The target was an AraC family transcriptional regulator from Mangrovactinospora gilvigrisea, possibly a single domain of it.

Target sequence: MRTGIVFDALLVSRGIGVCLIEALGESASGPVVFSNLAATAAFLLPAGTFVRGGELPLVGRCAGAGGSVRIPSPLGRGRMEVRWAVRPAAPDHLHSPERLWSAYPAALDIALAGLPPGEADEAREAVLHQVGLLTFH

Starting minibinder sequence: SIKRFIKFMLQDTLKDNGPKGAKKVAEKKFKNAEKHLKKAIKEGADEKQIKDLKLSVKALQEIIDELSQ

Folding the sequences together gives this model.
Amino acid sequence: MRTGIVFDALLVSRGIGVCLIEALGESASGPVVFSNLAATAAFLLPAGTFVRGGELPLVGRCAGAGGSVRIPSPLGRGRMEVRWAVRPAAPDHLHSPERLWSAYPAALDIALAGLPPGEADEAREAVLHQVGLLTFH
Amino acid sequence: SIKRFIKFMLQDTLKDNGPKGAKKVAEKKFKNAEKHLKKAIKEGADEKQIKDLKLSVKALQEIIDELSQ
């Protein structure tokens, strides 16, 4: 599906996607699509969230106008390559960019829990700096 | 470290698609990171953004080398 018309998307690694879902909690979550083949999670955002699009190496792909993302068929049949990890609660239910960006500190606490504190701090600082750049993509 | 975080980001690809699949993804990320670094330098991005991009490029090269063994 083309992005930039109905919705935009942030595509992250599936592992980071799981951490973000946990950090957001069920009541604050918007729609999330898992790709089995690509090992990614796509967080669906309002159209126009990303002006330029592109990829941030420590965050993921910003899919805006001129981009695309695979979503499950409305019939829910035949394709096992993508599935709803979080179903849309309503046809126009999308993630809040501000809420999604704000979930990263907690998501990184989960993702980096297995690293020595010095290494975790270095990675956390670098990732959060790139998350700050999302408002300009 | 940035390298270990990138390995975490690639771990599902490695598990699902093996070393060849993970290498292919890492190579794509490497090319995109280099493009982003060049753009950041041209646009006069802050020193921290440039430093983190350089470290990301270095980490990706090391991971590609490891996956090629």
């Amino acid at each position: 599906m083309r992005t930039g018309i109905v919705f935009d998307a942030l595509l992250v690694s599936r592992g980071i996607g799981v951490c973000l879902i946990e950090a957001l909690g069920e009541s604050a979550s918007g729609p999330v699509v898992f790709s089995n083949l690509a090992a990614t999670a796509a967080f669906l955002l309002p159209a126009g969230t990303f002006v330029r699009g592109g990829e941030l190496p420590l965050v993921g792909r910003c899919a805006g106008a001129g981009g695309s993302v695979r979503i499950p068929s409305p019939l829910g049949r035949g394709r096992m390559e993508v599935r709803w990890a979080v179903r849309p609660a309503a046809p126009d239910h999308l993630h809040s960019p501000e809420r999604l960006w704000s979930a990263y500190p907690a998501a990184l606490d989960i993702a980096l829990a297995g690293l020595p504190p010095g290494e975790a701090d270095e990675a956390r600082e670098a990732v959060l700096h790139q998350v700050g750049l999302l408002t300009f993509h | 470290s940035i390298k270990r975080f990138i390995k975490f980001m690639l771990q599902d690809t490695l598990k699902d698609n093996g070393p060849k699949g993970a290498k292919k993804v890492a190579e794509k990320k490497f090319k995109n990171a280099e493009k982003h670094l060049k753009k950041a330098i041209k646009e006069g991005a802050d020193e921290k953004q440039i430093k983190d991009l350089k470290l990301s490029v270095k980490a990706l090269q090391e991971i590609i080398d490891e996956l090629s063994q």

Every structure and change in binding described here was predicted by computation, and none was measured.

Versus the starting binder, the first incumbent, the design with Met9 to Phe and Asp46 to Thr was predicted to be a much weaker binder. Met9, in the binder's first helix, had rested against target Ser13 and Leu58, while Asp46, in a loop, had hydrogen-bonded to target His129. A rigid ring may have fitted poorly in place of flexible methionine, but the complex could not be placed reliably enough to tell.

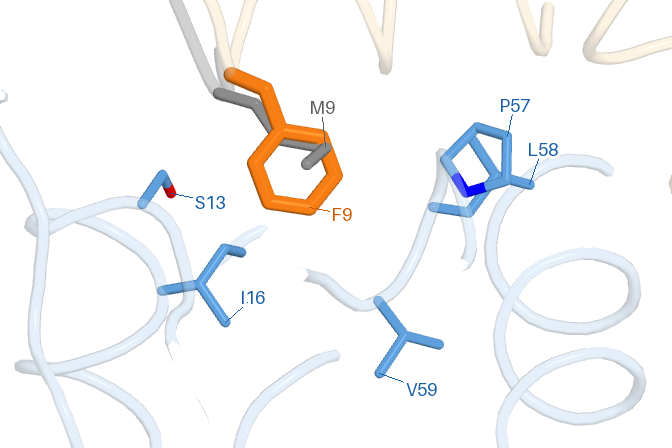
Met9 to Phe, with the old side chain in gray, the new in orange, and target residues including Ser13 and Leu58 in blue. These views use one predicted model apiece and draw its polar contacts as dashes; the description keeps to bonds found in a majority of the models.

Arg4 to His and Gln49 to Leu were assessed next, and this design was modelled as binding more strongly than the incumbent. His4 stayed against target Leu115 but gave up the salt bridge to Glu119. In the third helix, Leu49 offered target Leu133 a hydrophobic partner in place of a polar amide, a plausible source of the gain. Both mutations were carried forward.

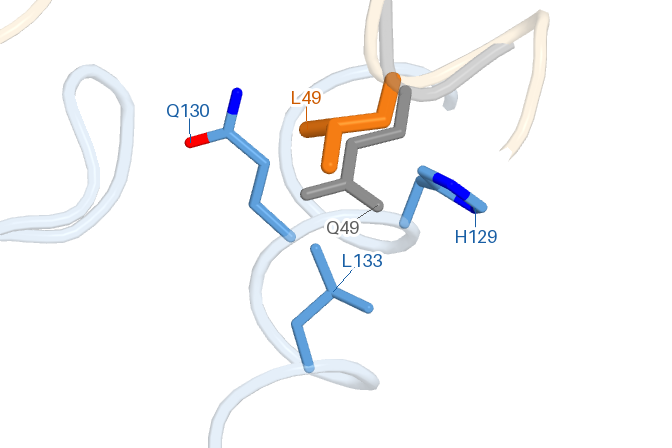
Gln49 to Leu beside target His129, Gln130 and Leu133.

For Asn17 to Phe with Asn32 to Ser, binding was expected to fall. Phe17 traded a hydrogen bond to the backbone of target Leu37 for contact with Leu37 and Ala38, and Ser32 bonded to the backbone of target Glu55. Elsewhere, binder Ile2 lost target Leu58, and binder Asp46 and Lys48 lost target His129, so the cost may have lain away from the mutated sites.

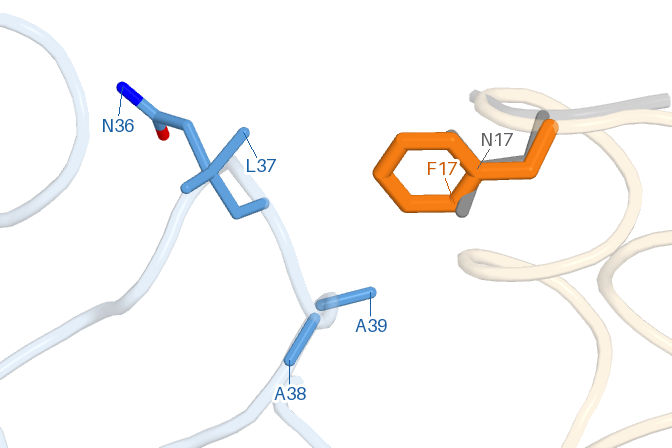
Asn17 to Phe at the target loop from Asn36 to Ala39.

Thr13 to Trp was examined together with Asn17 to Tyr, and predicted binding was diminished. Thr13 had only grazed target Ala38 and Ala39, whereas the tryptophan lay against both and reached Ser13 and Thr40. Tyr17 kept the hydrogen bond to target Leu37. These fuller contacts did not explain the decline.

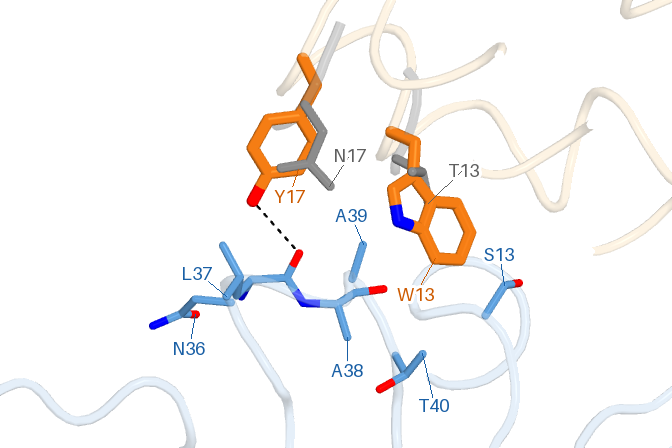
Thr13 to Trp and Asn17 to Tyr near target Ser13 and the stretch from Asn36 to Thr40.

For computed binding, Phe8 to Leu with Met9 to Phe was highly detrimental. The Phe8 ring had covered target Gly15, Ile16 and Ala111, a surface that leucine might fill less well. No dependable arrangement emerged, as with the earlier Phe9 design, which cast suspicion on that mutation without isolating it.

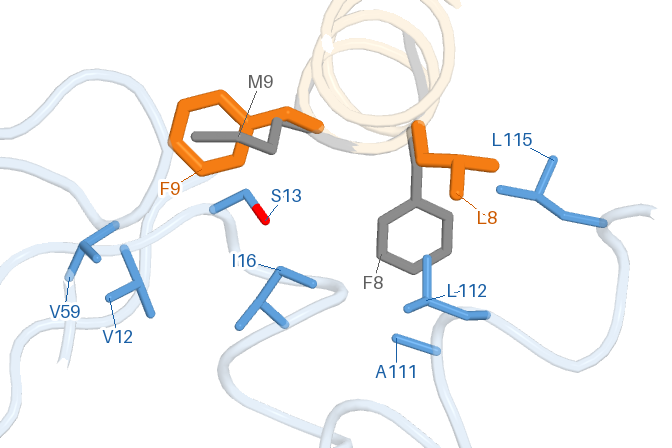
Phe8 to Leu and Met9 to Phe near target Ser13, Ile16 and Ala111.

The design with Met9 to Glu and Asn17 to Phe was predicted to bind more strongly. Glu9 remained against target Ser13 but left Leu58, and Phe17 laid its ring on target Leu37, a suitably nonpolar partner. Binder Ile2, Phe8 and His36 gained contacts with target Glu122, Cys19 and Pro57, respectively. Phe17 had also appeared in a weaker design, so its value seemed to depend on the accompanying mutation. This design became the incumbent.

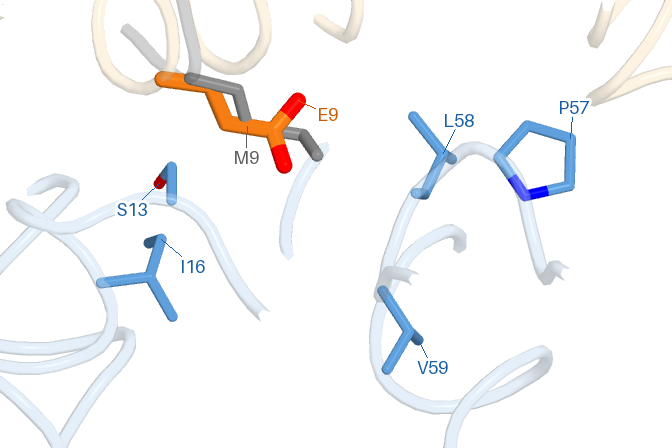
Met9 to Glu among target Ser13, Ile16 and Leu58.

Against this incumbent, the design with Glu9 to Tyr and Asp16 to Arg was predicted to be far weaker. Tyr9 added hydrogen bonds to the backbone of target Ser13 and Val59, but Arg16 replaced a salt bridge to target Arg14 with like charges side by side. Binder Asp12 lost its bridge to that arginine too, making charge repulsion a likely contributor.

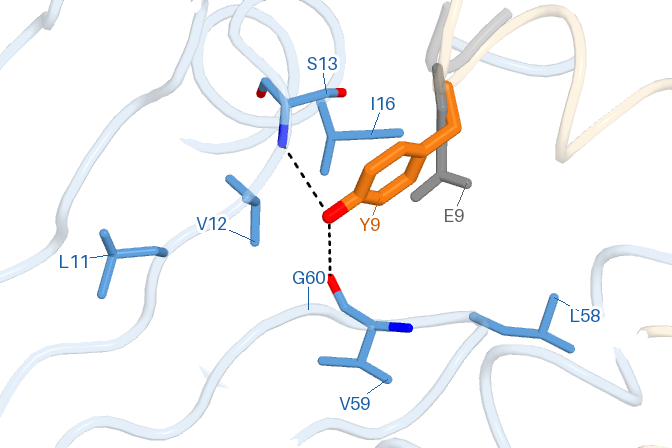
Glu9 to Tyr near target Val12, Ser13, Ile16 and Val59.

When Ile6 to Val, Asn32 to Lys, His36 to Asn and Lys48 to Tyr were assessed together, modelled binding was much poorer than the incumbent's. Ile6 had touched target Leu58, Asn32 and His36 had hydrogen-bonded to target Glu55, and Lys48 had lain along target Glu125 and His129. All three helices were altered, and without a credible complex no single cause could be assigned.

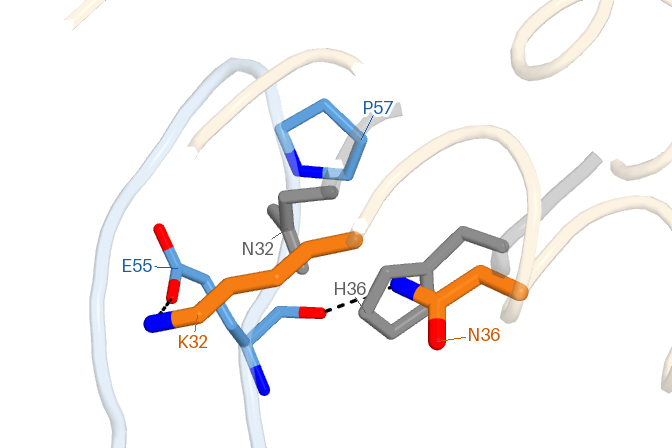
Asn32 to Lys and His36 to Asn beside target Glu55 and Pro57.

With Thr13 to Ile and Leu49 to Ile, binding was expected to drop sharply. Ile13 settled against target Ala39, while Ile49 met target His129 instead of Gln130 and Leu133. Binder Asp46 lost its bond to target His129, and binder Leu53 left target Pro57. Isoleucine branches closer to the backbone than leucine and may have unseated the third helix.

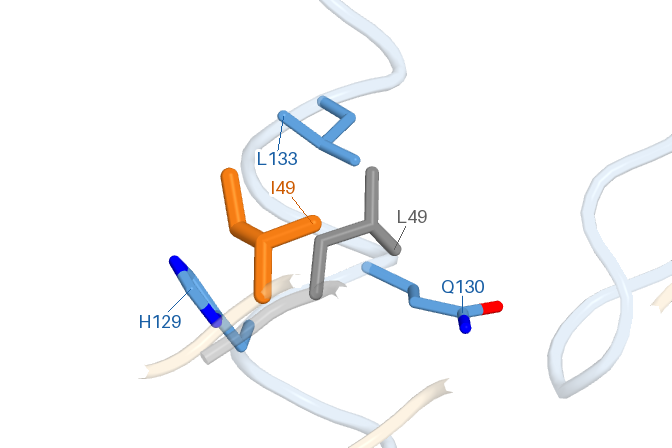
Leu49 to Ile beside target His129, Gln130 and Leu133.

The next design combined Ser1 to Asn, Glu9 to Leu, Leu49 to Tyr and Leu53 to Met, which reduced predicted binding. Asn1, Tyr49 and Met53 kept their predecessors' target partners, and Leu9 added target Ile16. The only visible losses were indirect, as binder Ile2 left target Glu122 and binder Phe8 left target Cys19.

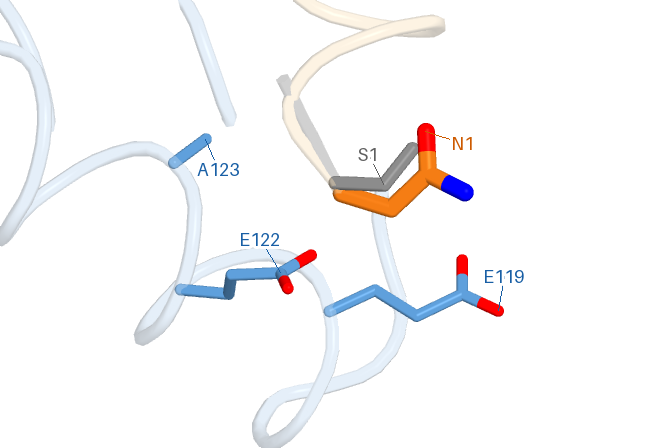
Ser1 to Asn near target Glu119, Glu122 and Ala123.

Ser1 to Lys with Phe17 to Leu was computed to be detrimental. Residue 1 still bonded to target Glu119 through the backbone, and the lysine formed no salt bridge. Leu17 scarcely reached target Leu37, suggesting that the broader ring had covered this loop better.

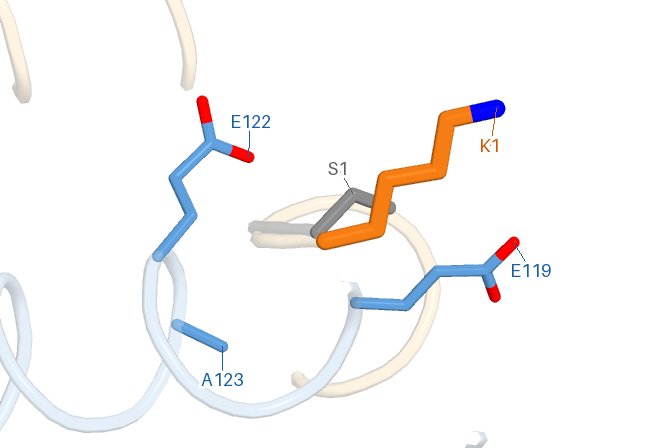
Ser1 to Lys near target Glu119, Glu122 and Ala123.

The design with Asp12 to Trp and His36 to Leu probably bound much less strongly, by prediction. Trp12 lay against target Arg14 and Val18 but could not form the salt bridge. Leu36 lost the hydrogen bond to the backbone of target Glu55 and only brushed that region. Hydrophobic bulk apparently made a poor substitute for these polar interactions.

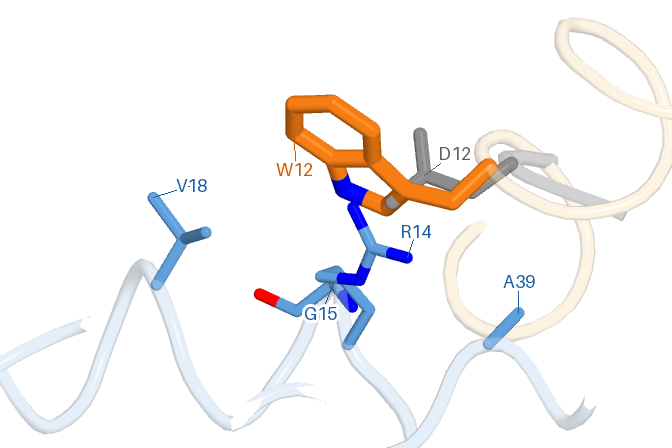
Asp12 to Trp near target Arg14, Gly15 and Val18.

Compared with the incumbent, the design with Phe17 to Trp and Asp46 to His was predicted to be about equally good. Trp17 kept contact with target Leu37 and added a hydrogen bond to its backbone, while His46 lost the bond to target His129. The effects may have cancelled or both been small, and the incumbent was retained.

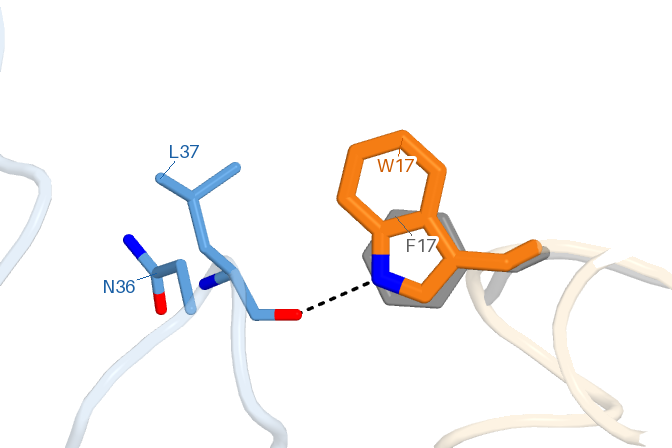
Phe17 to Trp beside target Asn36 and Leu37.

His4 to Arg, Gly21 to Ala, Asn32 to Ser and Asp52 to Gly were assessed as a set, and modelled binding exceeded the incumbent's. Arg4 restored the salt bridge to target Glu119 while staying against Leu115. Ser32 bonded to the backbone of target Glu55, whose side chain now paired with binder Lys28. Ala21 had no steady target partner but may have steadied the second helix, and Gly52 largely withdrew from target Ala126. None could be credited alone, and all four were carried forward.

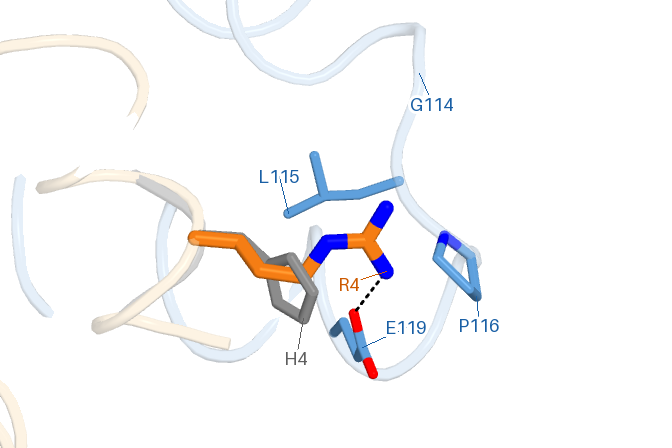
His4 to Arg beside target Leu115 and Glu119.

For Phe8 to Val, Glu9 to Gln, Ser32 to Asp and Leu55 to Gly, binding was expected to fall steeply. Small Val8 hardly reached target Ile16 and Ala111, Asp32 set a negative charge beside target Glu55, and Gly55 abandoned target Glu122. New hydrogen bonds from Gln9 to the backbone of target Pro57 and Leu58 apparently could not compensate.

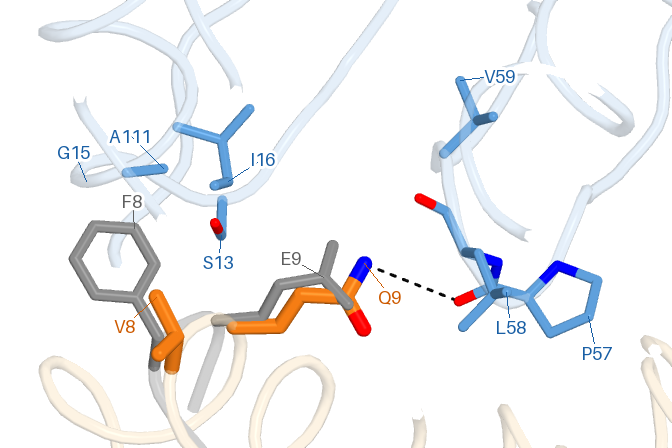
Phe8 to Val and Glu9 to Gln near target Ile16, Pro57, Leu58 and Ala111.

Phe5 to Leu, Glu9 to Gln, His36 to Ser and Gly52 to Tyr were then examined, and predicted binding was greatly diminished. Phe5 had filled a hydrophobic pocket formed by target Ile16, Leu58, Leu108, Leu112 and Val127. Leucine kept Leu112 and Val127 and met Ala123, but lost the rest, while Ser36 lost the bond to target Glu55. These losses seemed to outweigh new contacts from Gln9 to target Leu58 and from Tyr52 to target Glu125, Ala126 and His129.

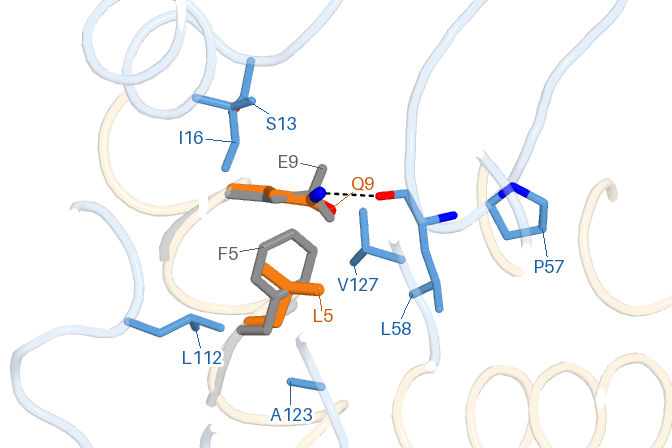
Phe5 to Leu and Glu9 to Gln among target Ile16, Leu58, Leu112 and Val127.

Arg4 to Glu with Phe5 to Arg was severely detrimental to computed binding. No trustworthy complex was obtained, but in the incumbent's arrangement Glu4 would have faced the like charge of target Glu119, and Arg5 would have brought a charge into the hydrophobic pocket.

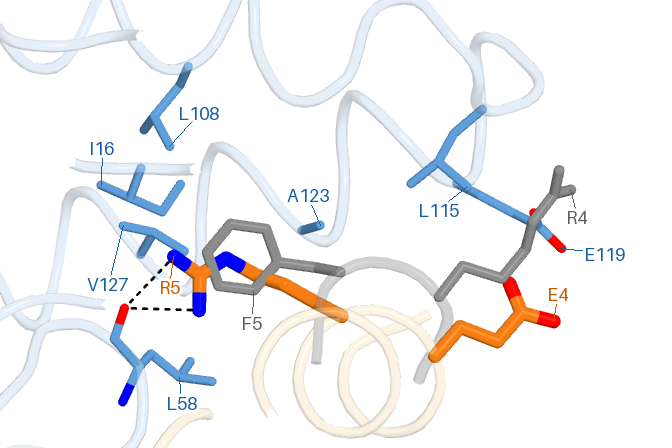
Arg4 to Glu and Phe5 to Arg near target Leu58, Leu108, Leu115 and Glu119.

The design with Phe5 to Lys, Ile6 to Asn, Lys29 to Leu and His36 to Trp was predicted to bind far less strongly. Its placement was uncertain, so any explanation rested on the old contacts. Polar side chains replaced two hydrophobic partners of target Leu58, and the hydrogen bonds from Lys29 and His36 to the backbone of target Pro57 and Glu55 were put at risk.

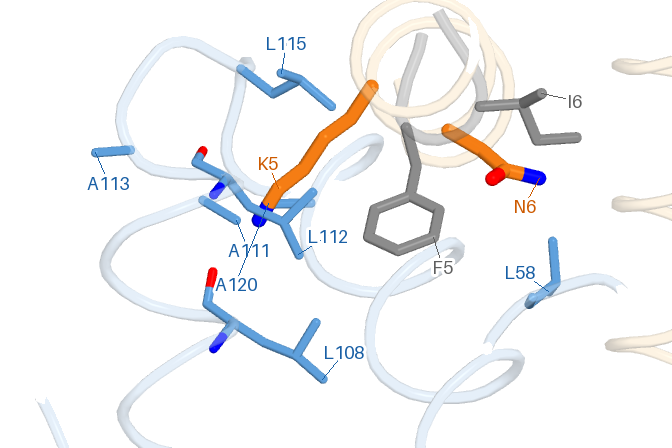
Phe5 to Lys and Ile6 to Asn, laid onto the incumbent's pose, near target Leu58, Leu108 and Leu112.

The last incumbent was the best design overall, with a confidently modelled interface and far stronger predicted binding than the start. It carried Met9 to Glu, Asn17 to Phe, Gly21 to Ala, Asn32 to Ser, Gln49 to Leu and Asp52 to Gly, with Arg4 restored.

Final sequence: SIKRFIKFELQDTLKDFGPKAAKKVAEKKFKSAEKHLKKAIKEGADEKLIKGLKLSVKALQEIIDELSQ

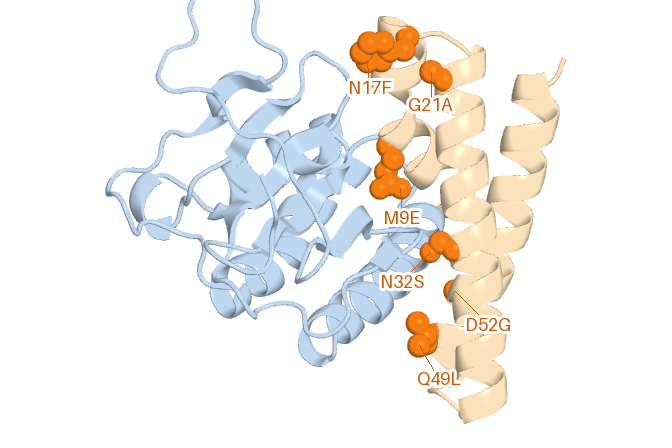
The final complex, with the target in pale blue, the binder in pale orange and side chains that differ from the start as orange spheres.

Although no mutation was tested alone, the predictions favored a hydrophobic anchor on the binder's first helix: Phe5 in the pocket around target Leu108 and Leu112, Phe8 over target Ile16 and Ala111, and Ile2 and Ile6 against target Leu58. Around it they favored complementary charges, with Asp12 and Asp16 facing target Arg14, and Arg4 facing target Glu119, though histidine was tolerated there. They also preferred an aromatic ring at binder position 17 for target Leu37, leucine at 49 for target Leu133, glutamate at 9, and hydrogen-bonding side chains at 32 and 36 for target Glu55. Designs fared worse with smaller or charged residues in the anchor, aromatic rings at 9, larger residues at 13, or new like charges beside target Arg14, Glu55 or Glu119, and extra contacts alone were no guarantee of better predicted binding.